The target was a YdeI/OmpD-associated family protein from Bacteroidota.

Target sequence: MEELIIPEDLDEAFQHYAGSKEYFLGLSKSVKKMMLQWIVLAKRPDTRKKRIDEIAARAAEKDRPKQFQ

Starting antibody Fv, with the heavy chain (HC) and light chain (LC) each numbered sequentially: VH: EVKLEESGGGLVQPGGSLKLSCAASGFTIDDYHMSWVRQTPDKRLELVAATIPIIDKTYYPDSVKGRFTISRDRAKNTLYLQMSSLKSEDTAMYYCTRSEYRNARRIDYWGQGTLVTVSA VL: DIVMTQSQKFMSTSVGDRVTVTCKASQNIGNYLAWYQQKPGQSPKGLIYSATTRFSGVPDRFIGSGSGTDFTLTISNVQSGDLAEYFCQQYYTPPFTFGAGTKLELK

A model of the two together, with the target as the first chain:
Amino acid sequence: MEELIIPEDLDEAFQHYAGSKEYFLGLSKSVKKMMLQWIVLAKRPDTRKKRIDEIAARAAEKDRPKQFQ
Amino acid sequence: EVKLEESGGGLVQPGGSLKLSCAASGFTIDDYHMSWVRQTPDKRLELVAATIPIIDKTYYPDSVKGRFTISRDRAKNTLYLQMSSLKSEDTAMYYCTRSEYRNARRIDYWGQGTLVTVSA
Amino acid sequence: DIVMTQSQKFMSTSVGDRVTVTCKASQNIGNYLAWYQQKPGQSPKGLIYSATTRFSGVPDRFIGSGSGTDFTLTISNVQSGDLAEYFCQQYYTPPFTFGAGTKLELK
């Protein structure tokens, strides 16, 4: 079953950047899924944190990580 | 212990240039949003440069855009502010600041400041 | 640019009093507001972020409140060490602007 659930740590990161969650939620389902999978594929906690922080920081700039353009 | 130590301030004539340095210790500058905030003689505060390393982006307000450049040296763990075309209104105490990584836009540490005076 | 207005430049108080410093934003900034304290001869220090959350080590007598456009910093049981200048800052959208400051003085 595919679910587009925003992880708690990603949701917390969005709260630091005005407008970031709204931008993310406005993306297509397939783009959101790829970005969430990118977070899940991180094997190390610090890699996961960096991916989350990049998604949120770029979303505040109405942008996404380069590989999801 | 987090420490921010600014240097490079001084007296400069209008139209001149100056480069400020901020030596950071107790943390890695690439892990944090770093900025320069100035305080003019009337005590008003203005953020004049910021760097957002995670997205490789810099920010400048219109008051200094095109004249000020923020940069960093990872090997020295040092933040810089290159100032050019200086004006009398740029006279201020310049603070190096760190923003908490997860709370990237609010400041959790301020240096002691370095004074820049622009006077004919 | 979002203008942050601190309408009182100076406030007089006595040790033990309760004082309220106000800050008004020219547009809705949600809770993206910080308060800083600057004691004479020192650099600023963080007090409050997210409008209501104290920075680590800040005494609980410093109380931030408000959201949207109207914000307050309340200092209960004022101590002599609280005699400082207080600045609000919005970090909602660039440029991240500051209020002009409110200086707290002893009567």
């Amino acid at each position: 079953m595919e679910e587009l659930i925003i992880p708690e740590d990603l949701d917390e990161a969005f709260q630091h950047y005005a407008g970031s969650k709204e931008y993310f939620l406005g993306l297509s389902k397939s783009v959101k899924k790829m970005m969430l999978q990118w977070i899940v594929l991180a094997k190390r906690p610090d890699t996961r944190k960096k991916r989350i922080d990049e998604i949120a920081a770029r979303a505040a700039e109405k942008d996404r990580p380069k590989q999801f353009q | 212990e987090v420490k921010l130590e600014e240097s490079g301030g001084g007296l400069v004539q209008p139209g001149g240039s100056l480069k400020l340095s901020c030596a950071a210790s107790g943390f890695t500058i690439d892990d944090y949003h770093m900025s320069w905030v100035r305080q003019t003689p009337d005590k008003r505060l203005e953020l004049v440069a910021a760097t957002i390393p995670i997205i490789d982006k810099t920010y400048y307000p219109d008051s200094v855009k095109g004249r000020f450049t923020i940069s960093r040296d990872r090997a020295k763990n040092t933040l810089y502010l290159q100032m050019s075309s200086l004006k009398s209104e740029d006279t201020a105490m310049y603070y190096c600041t760190r923003s908490e990584y997860r709370n990237a836009r609010r400041i959790d540490y301020w240096g002691q400041g370095t004074l820049v005076t622009v006077s004919a | 640019d979002i203008v942050m207005t601190q309408s009182q430049k100076f406030m007089s108080t006595s040790v033990g009093d309760r004082v309220t410093v106000t800050c008004k934003a020219s547009q809705n900034i949600g809770n993206y507001l910080a308060w800083y304290q600057q004691k004479p001869g020192q650099s600023p220090k963080g007090l409050i972020y997210s409008a209501t959350t104290r920075f680590s080590g800040v005494p609980d007598r410093f109380i931030g409140s408000g959201s949207g456009t109207d914000f307050t910093l309340t200092i209960s049981n004022v101590q002599s060490g609280d005699l400082a200048e207080y600045f609000c800052q919005q970090y909602y959208t660039p440029p991240f602007t500051f209020g002009a400051g409110t200086k707290l003085e002893l009567k």

All structures here were modeled, and every effect on binding should be read as a prediction drawn from them rather than a measurement.

HC Y101->R with HC R105->M likely disfavored complex formation relative to the starting design. In CDR-H3, HC Y101 had packed against target K49 and D53 and hydrogen-bonded to D53, while HC R105 had rested on target Y17 and formed a salt bridge with target E61. The variant could not be placed reliably on the target, so its contacts were unknown. Arginine at 101 may have brought positive charge too near target K49, and methionine could not keep the salt bridge, but their effects were not separated. The starting design was retained.

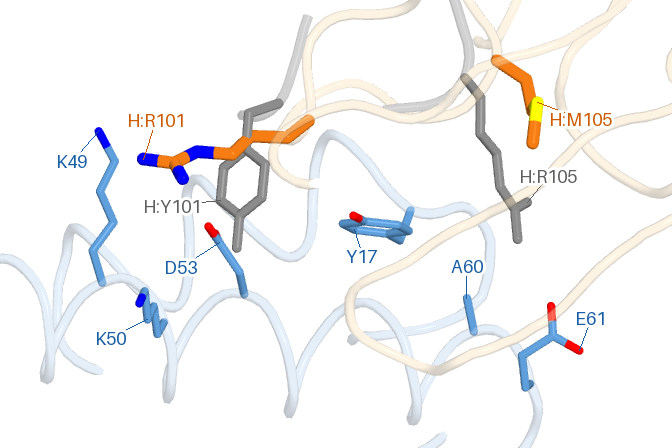
HC Y101->R and HC R105->M near target Y17, K49, D53 and E61, with old side chains in gray, new ones in orange and target residues in blue. Each close-up shows one of several predicted models, with close polar atoms joined by dashes; the discussion ignores those that don't recur across predictions.

Variant LC Y32->M with LC Y92->W behaved as a compromised binder in the prediction and was set aside. LC Y32, in CDR-L1, had hydrogen-bonded to the backbone of target Q15 and lain against the target loop residues Y17 and A18. LC Y92, in CDR-L3, had also touched A18. No dependable binding mode emerged for the variant. Methionine lacks the ring and hydroxyl of tyrosine, and tryptophan needs more room, so either might have disturbed the fit around this loop.

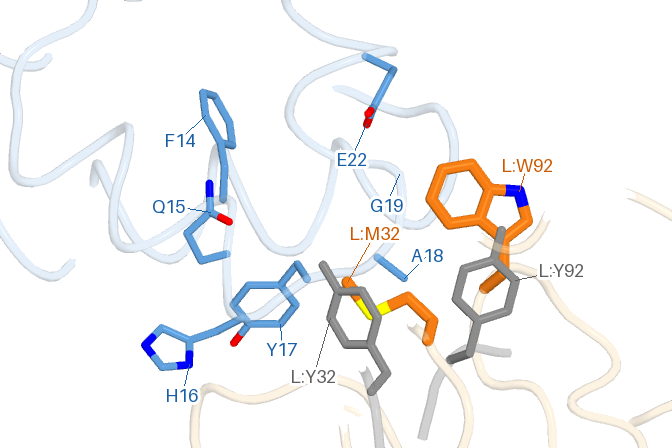
LC Y32->M and LC Y92->W near target Q15, H16, Y17 and A18.

The LC Y32->S with LC Y92->I variant was a drop, predicted to bind the target worse than the starting design. Its position on the target was also uncertain. Serine has a hydroxyl but is probably too short to reach the target Q15 backbone as tyrosine had, and the pair removed both aromatic rings that had flanked target A18.

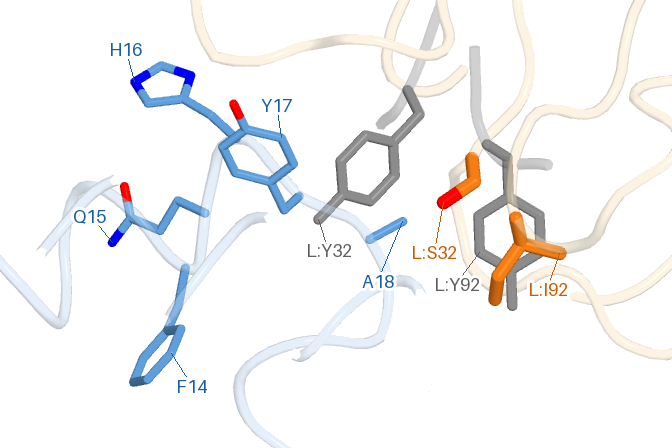
LC Y32->S and LC Y92->I beside the target segment from F14 to A18.

With HC R105->Y and LC P95->L, predicted engagement of the target intensified greatly. HC Y105 kept the packing on target Y17 while giving up the salt bridge to target E61. Position 95 in CDR-L3 had no consistent contact with the target as either proline or leucine. Nearby, the HC Y101 backbone gained a hydrogen bond to target Y17, and HC A104 came to rest on target H16. HC R102 was no longer close to the like charge of target K49, although HC Y101 also left K49 and HC N103 lost its hydrogen bond to target H16.

An aromatic partner for target Y17 and reduced repulsion plausibly outweighed these losses, though an indirect contribution from LC L95 could not be excluded. Both substitutions were carried forward in the best design so far.

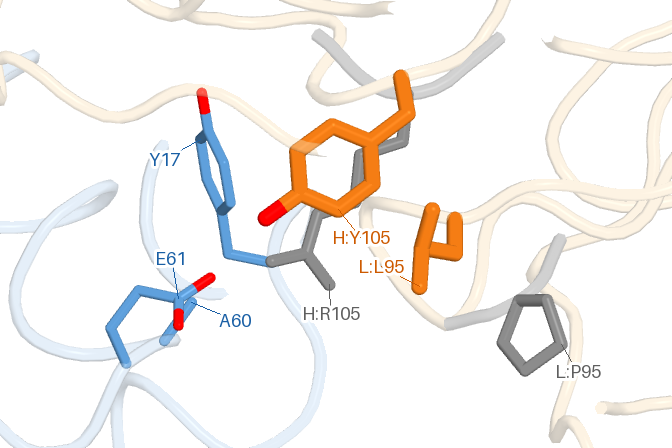
HC R105->Y and LC P95->L with target Y17, A60 and E61.

Consider HC A104->F with LC Y32->T, which worsened predicted binding severely. HC A104 had sat against target H16 and Y17. LC Y32 had covered target H16, Y17 and A18, with hydrogen bonds to the backbone of Q15 and A18. The variant yielded no trustworthy arrangement of the complex. Phenylalanine may have crowded a space suited to a methyl group, while threonine offered much less reach than tyrosine. Neither substitution was kept.

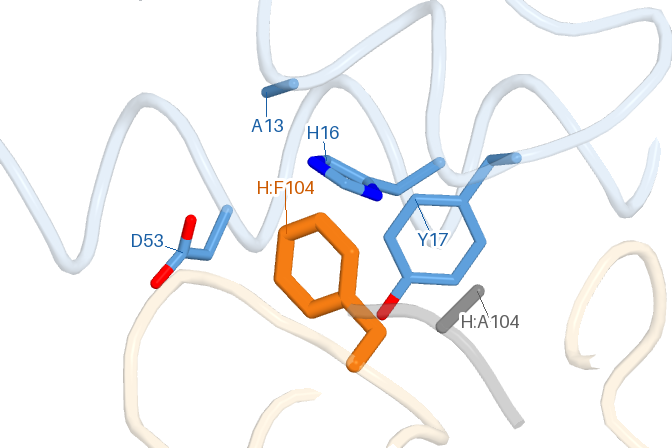
HC A104->F near target A13, H16, Y17 and D53.

Note that HC N103->S was expected to strengthen the complex with the target. By this stage HC N103 only grazed target H16, and serine made no lasting contact at all. The new interaction lay next door, where HC R102 formed a salt bridge with target D53. Replacing an underused asparagine may have let CDR-H3 settle so that the arginine could reach this acidic residue. The variant became the best design so far.

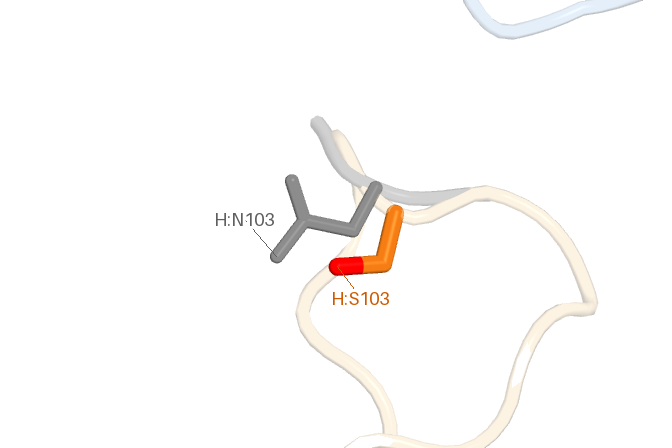
HC N103->S, with no target residue close enough to be drawn.

HC I52->M with HC S103->Y likely favored complex formation further. Position 52, in CDR-H2, had no regular target contact before or after, whereas HC Y103 reached target H16 and packed against it. HC R102 regained the salt bridge to target E12 seen in the starting design and packed on target D53. In exchange, target H16 lost a hydrogen bond from the HC R102 backbone and its contact with HC A104. The tyrosine ring against histidine offered the more direct explanation, but HC M52 may have helped shape the loops. Both were carried into the best design so far.

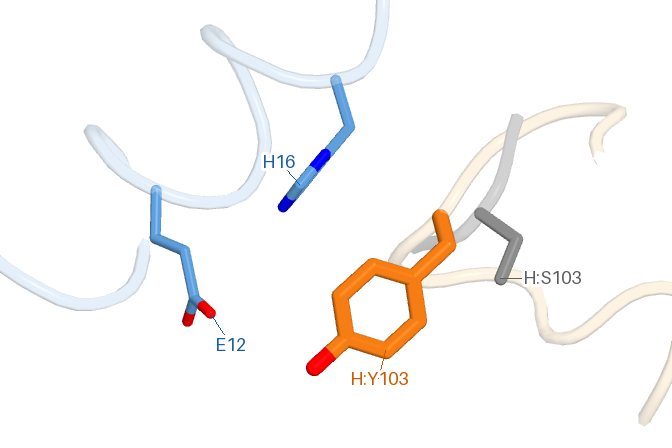
HC S103->Y with target E12 and H16.

Variant HC R102->Y with HC A104->P was modeled as a badly compromised binder and was discarded. HC R102 had formed salt bridges with target E12 and D53 and packed on target A13 and D53. Tyrosine lay against target K49 and D53 but had no charge to pair with the acids. HC P104 touched target H16 as well as Y17, and HC M52 also reached Y17, but HC Y105 lost its hold on that residue. The added packing apparently could not make up for the missing salt bridges and aromatic contact.

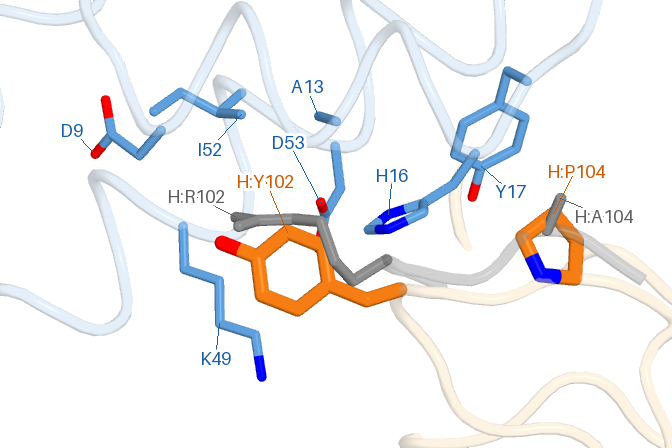
HC R102->Y and HC A104->P near target H16, Y17, K49 and D53.

The HC A104->I variant was a drop, with far worse binding predicted. Isoleucine still packed on target Y17, as alanine had, but its neighbors suffered. HC Y105 came away from Y17, and HC R102 no longer packed on target A13 or D53. Because this substitution was made alone, it suggested that position 104 had little spare room and that a branched side chain displaced the surrounding loop.

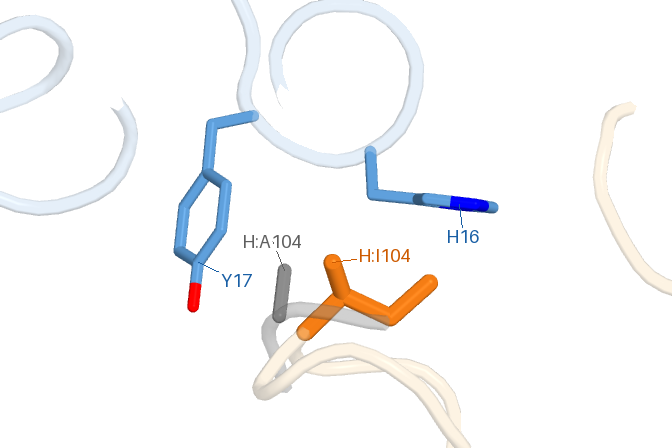
HC A104->I beside target H16 and Y17.

With HC I54->P and HC Y101->E, modeled engagement of the target waned sharply. HC I54, in CDR-H2, had packed on the helical target residues D53 and E54. HC Y101 had also packed on D53, while its backbone hydrogen-bonded to target Y17. The variant could not be positioned with confidence and was not kept. Glutamate would have put a negative charge near target D53, and proline may have distorted CDR-H2, but either could have been responsible.

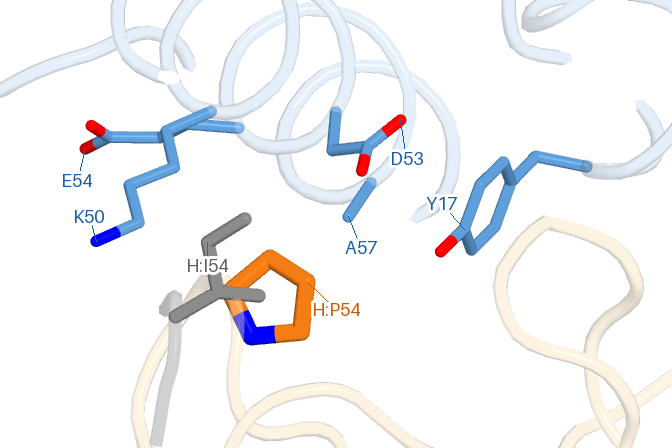
HC I54->P near target K50, D53, E54 and A57.

Consider HC I55->H, which on its own made predicted binding much worse. This CDR-H2 isoleucine had packed against A57 and R58 on the target helix, and with histidine no reliable complex was obtained. An alanine methyl group and the aliphatic stem of an arginine probably suited a branched nonpolar side chain better than a flat, polar ring. Isoleucine was retained.

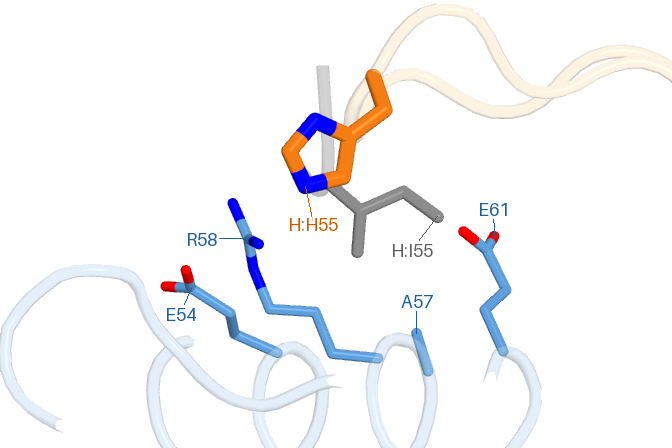
HC I55->H near target E54, A57, R58 and E61.

Note that LC Y32->L with LC S50->K was expected to leave the strength of the complex about unchanged. Leucine kept the packing on target H16 and A18 but lost the contact with Y17 and the hydrogen bond to the Q15 backbone. In CDR-L2, LC S50 had only brushed target H16, whereas lysine packed on Q15 and H16 and hydrogen-bonded to Q15. LC Y49 and HC A104 also gained contact with target H16, and HC M52 with target Y17, while HC H33 lost its hydrogen bond to Y17. The lysine may have compensated for the missing tyrosine. With no net gain, the pair was not adopted.

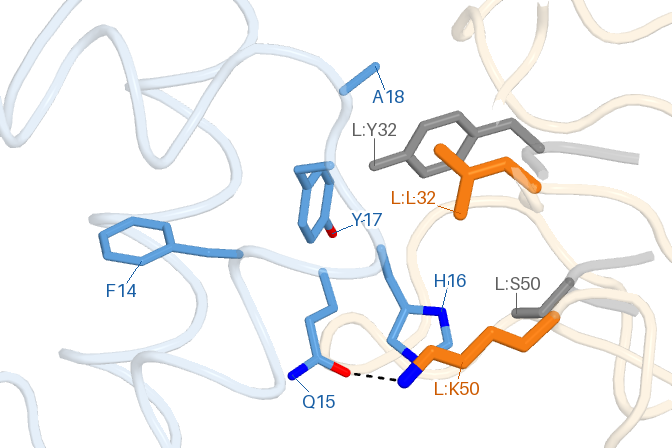
LC Y32->L and LC S50->K beside target Q15, H16, Y17 and A18.

LC Y92->R likely left complex formation essentially unaffected. Arginine packed on target A18 as tyrosine had, presumably through its aliphatic stem, so this contact did not appear to require a ring. That tolerance hinted that the earlier paired losses at LC 32 and 92 owed more to position 32, although tryptophan and isoleucine were never tried alone at 92. The best design so far kept its tyrosine.

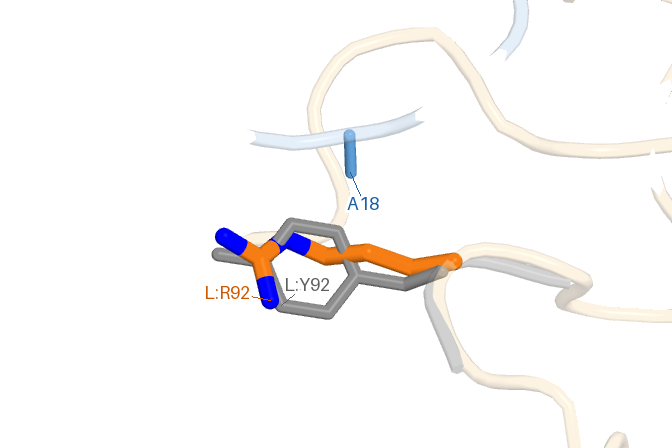
LC Y92->R beside target A18.

Variant HC I54->H with HC R102->M behaved in the model as a much poorer binder. HC H54 traded packing on target E54 for K50, and it both packed on and hydrogen-bonded to target D53. HC M102 lay against target D9, A13, K49 and I52, with a backbone hydrogen bond to D53, but the salt bridges to E12 and D53 were gone. HC H33 also hydrogen-bonded to target D53, HC M52 reached target A57, and HC I55 shifted from A57 to E54. The HC Y101 backbone lost its bond to target Y17. These new contacts seemed a poor exchange for the charge pairing and the earlier fit, and the variant was discarded.

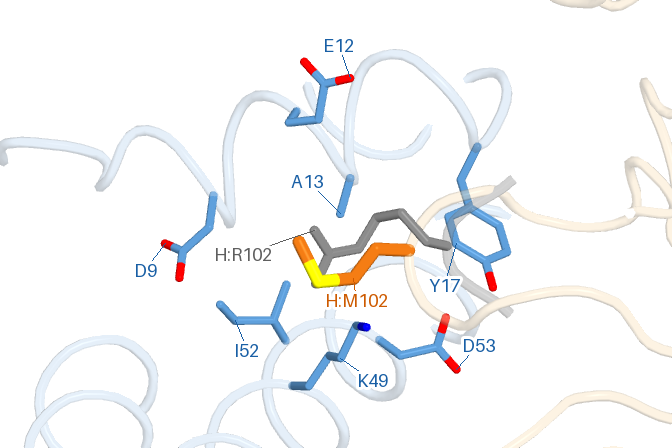
HC R102->M among target D9, E12, A13, K49, I52 and D53.

The HC R102->S with HC Y105->H variant was a drop, expected to bind the target far more weakly. Serine hydrogen-bonded to target K49 and D53 in place of the arginine's salt bridges and packing. HC H105 made only marginal contact with target Y17, which also lost its hydrogen bond from HC H33. Every replacement of HC R102 had now accompanied a large predicted loss, consistent with a need for its charge and length, although each came with a second substitution.

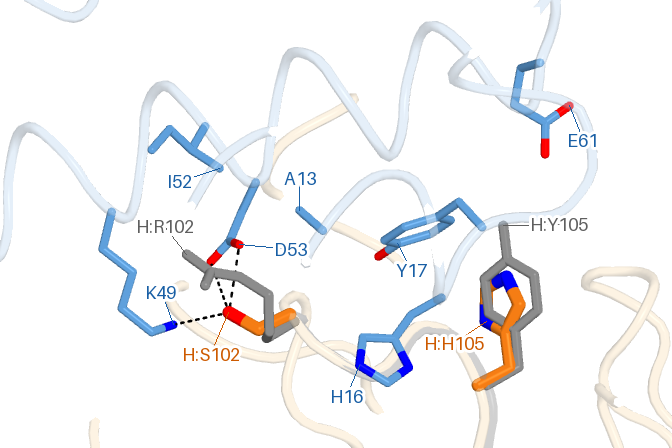
HC R102->S and HC Y105->H near target Y17, K49, D53 and E61.

With HC A104->I and LC P94->L, computed engagement of the target waned steeply. In CDR-L3, leucine packed on target E61, which proline had scarcely reached. HC I104, however, only skimmed target Y17, and HC Y105 again lost contact with it. HC R102 lost its salt bridge to target E12 and its packing on A13, and it sat near the like charge of target K49. The result resembled that of HC A104->I alone, so the isoleucine was the probable cause and the leucine provided no evident rescue. The pair was not kept.

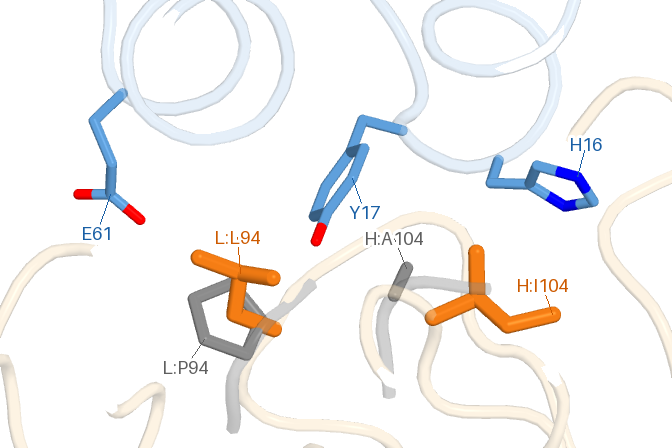
HC A104->I and LC P94->L with target H16, Y17 and E61.

The best design overall carried HC I52->M, HC N103->Y (by way of serine), HC R105->Y and LC P95->L. It was predicted to bind far better than the starting design, and its interface was modeled with confidence.

Final sequence: VH: EVKLEESGGGLVQPGGSLKLSCAASGFTIDDYHMSWVRQTPDKRLELVAATMPIIDKTYYPDSVKGRFTISRDRAKNTLYLQMSSLKSEDTAMYYCTRSEYRYAYRIDYWGQGTLVTVSA VL: DIVMTQSQKFMSTSVGDRVTVTCKASQNIGNYLAWYQQKPGQSPKGLIYSATTRFSGVPDRFIGSGSGTDFTLTISNVQSGDLAEYFCQQYYTPLFTFGAGTKLELK

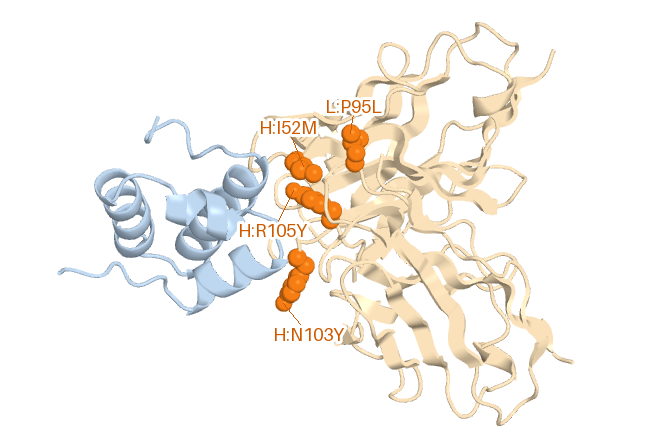
The whole final complex, with the target in pale blue, the binder in pale orange and the side chains that differ from the start as orange spheres.

The predictions favored a binder that surrounded target H16, Y17 and A18 while pairing with the acidic residues on the nearby helices. In CDR-H3, this meant tyrosines at HC 103 and 105 against target H16 and Y17, a small alanine between them at HC 104, and a long, positive arginine at HC 102 linking target E12 and D53. HC Y101 packed on target D53, and both its backbone and HC H33 hydrogen-bonded to target Y17. Along the target helix, the models favored nonpolar isoleucines at HC 54 and 55, most clearly at 55, flanked by a salt bridge from HC D31 to target K50 and a hydrogen bond from HC Y59 to target E61. LC 32 was well served by tyrosine, with leucine comparable when accompanied by LC K50, while LC 92 accepted tyrosine or arginine. HC M52 and LC L95 were carried along without a demonstrated role of their own.

The predictions argued most directly against added bulk at HC 104 and histidine at HC 55. On the weaker evidence of paired substitutions, they also disfavored removing the charge at HC 102, adding a charge at HC 101, bringing positive side chains close to target K49, and placing short polar residues at LC 32. Extra contacts brought no predicted benefit when they came at the expense of the HC R102 salt bridges or the HC Y105 packing on target Y17.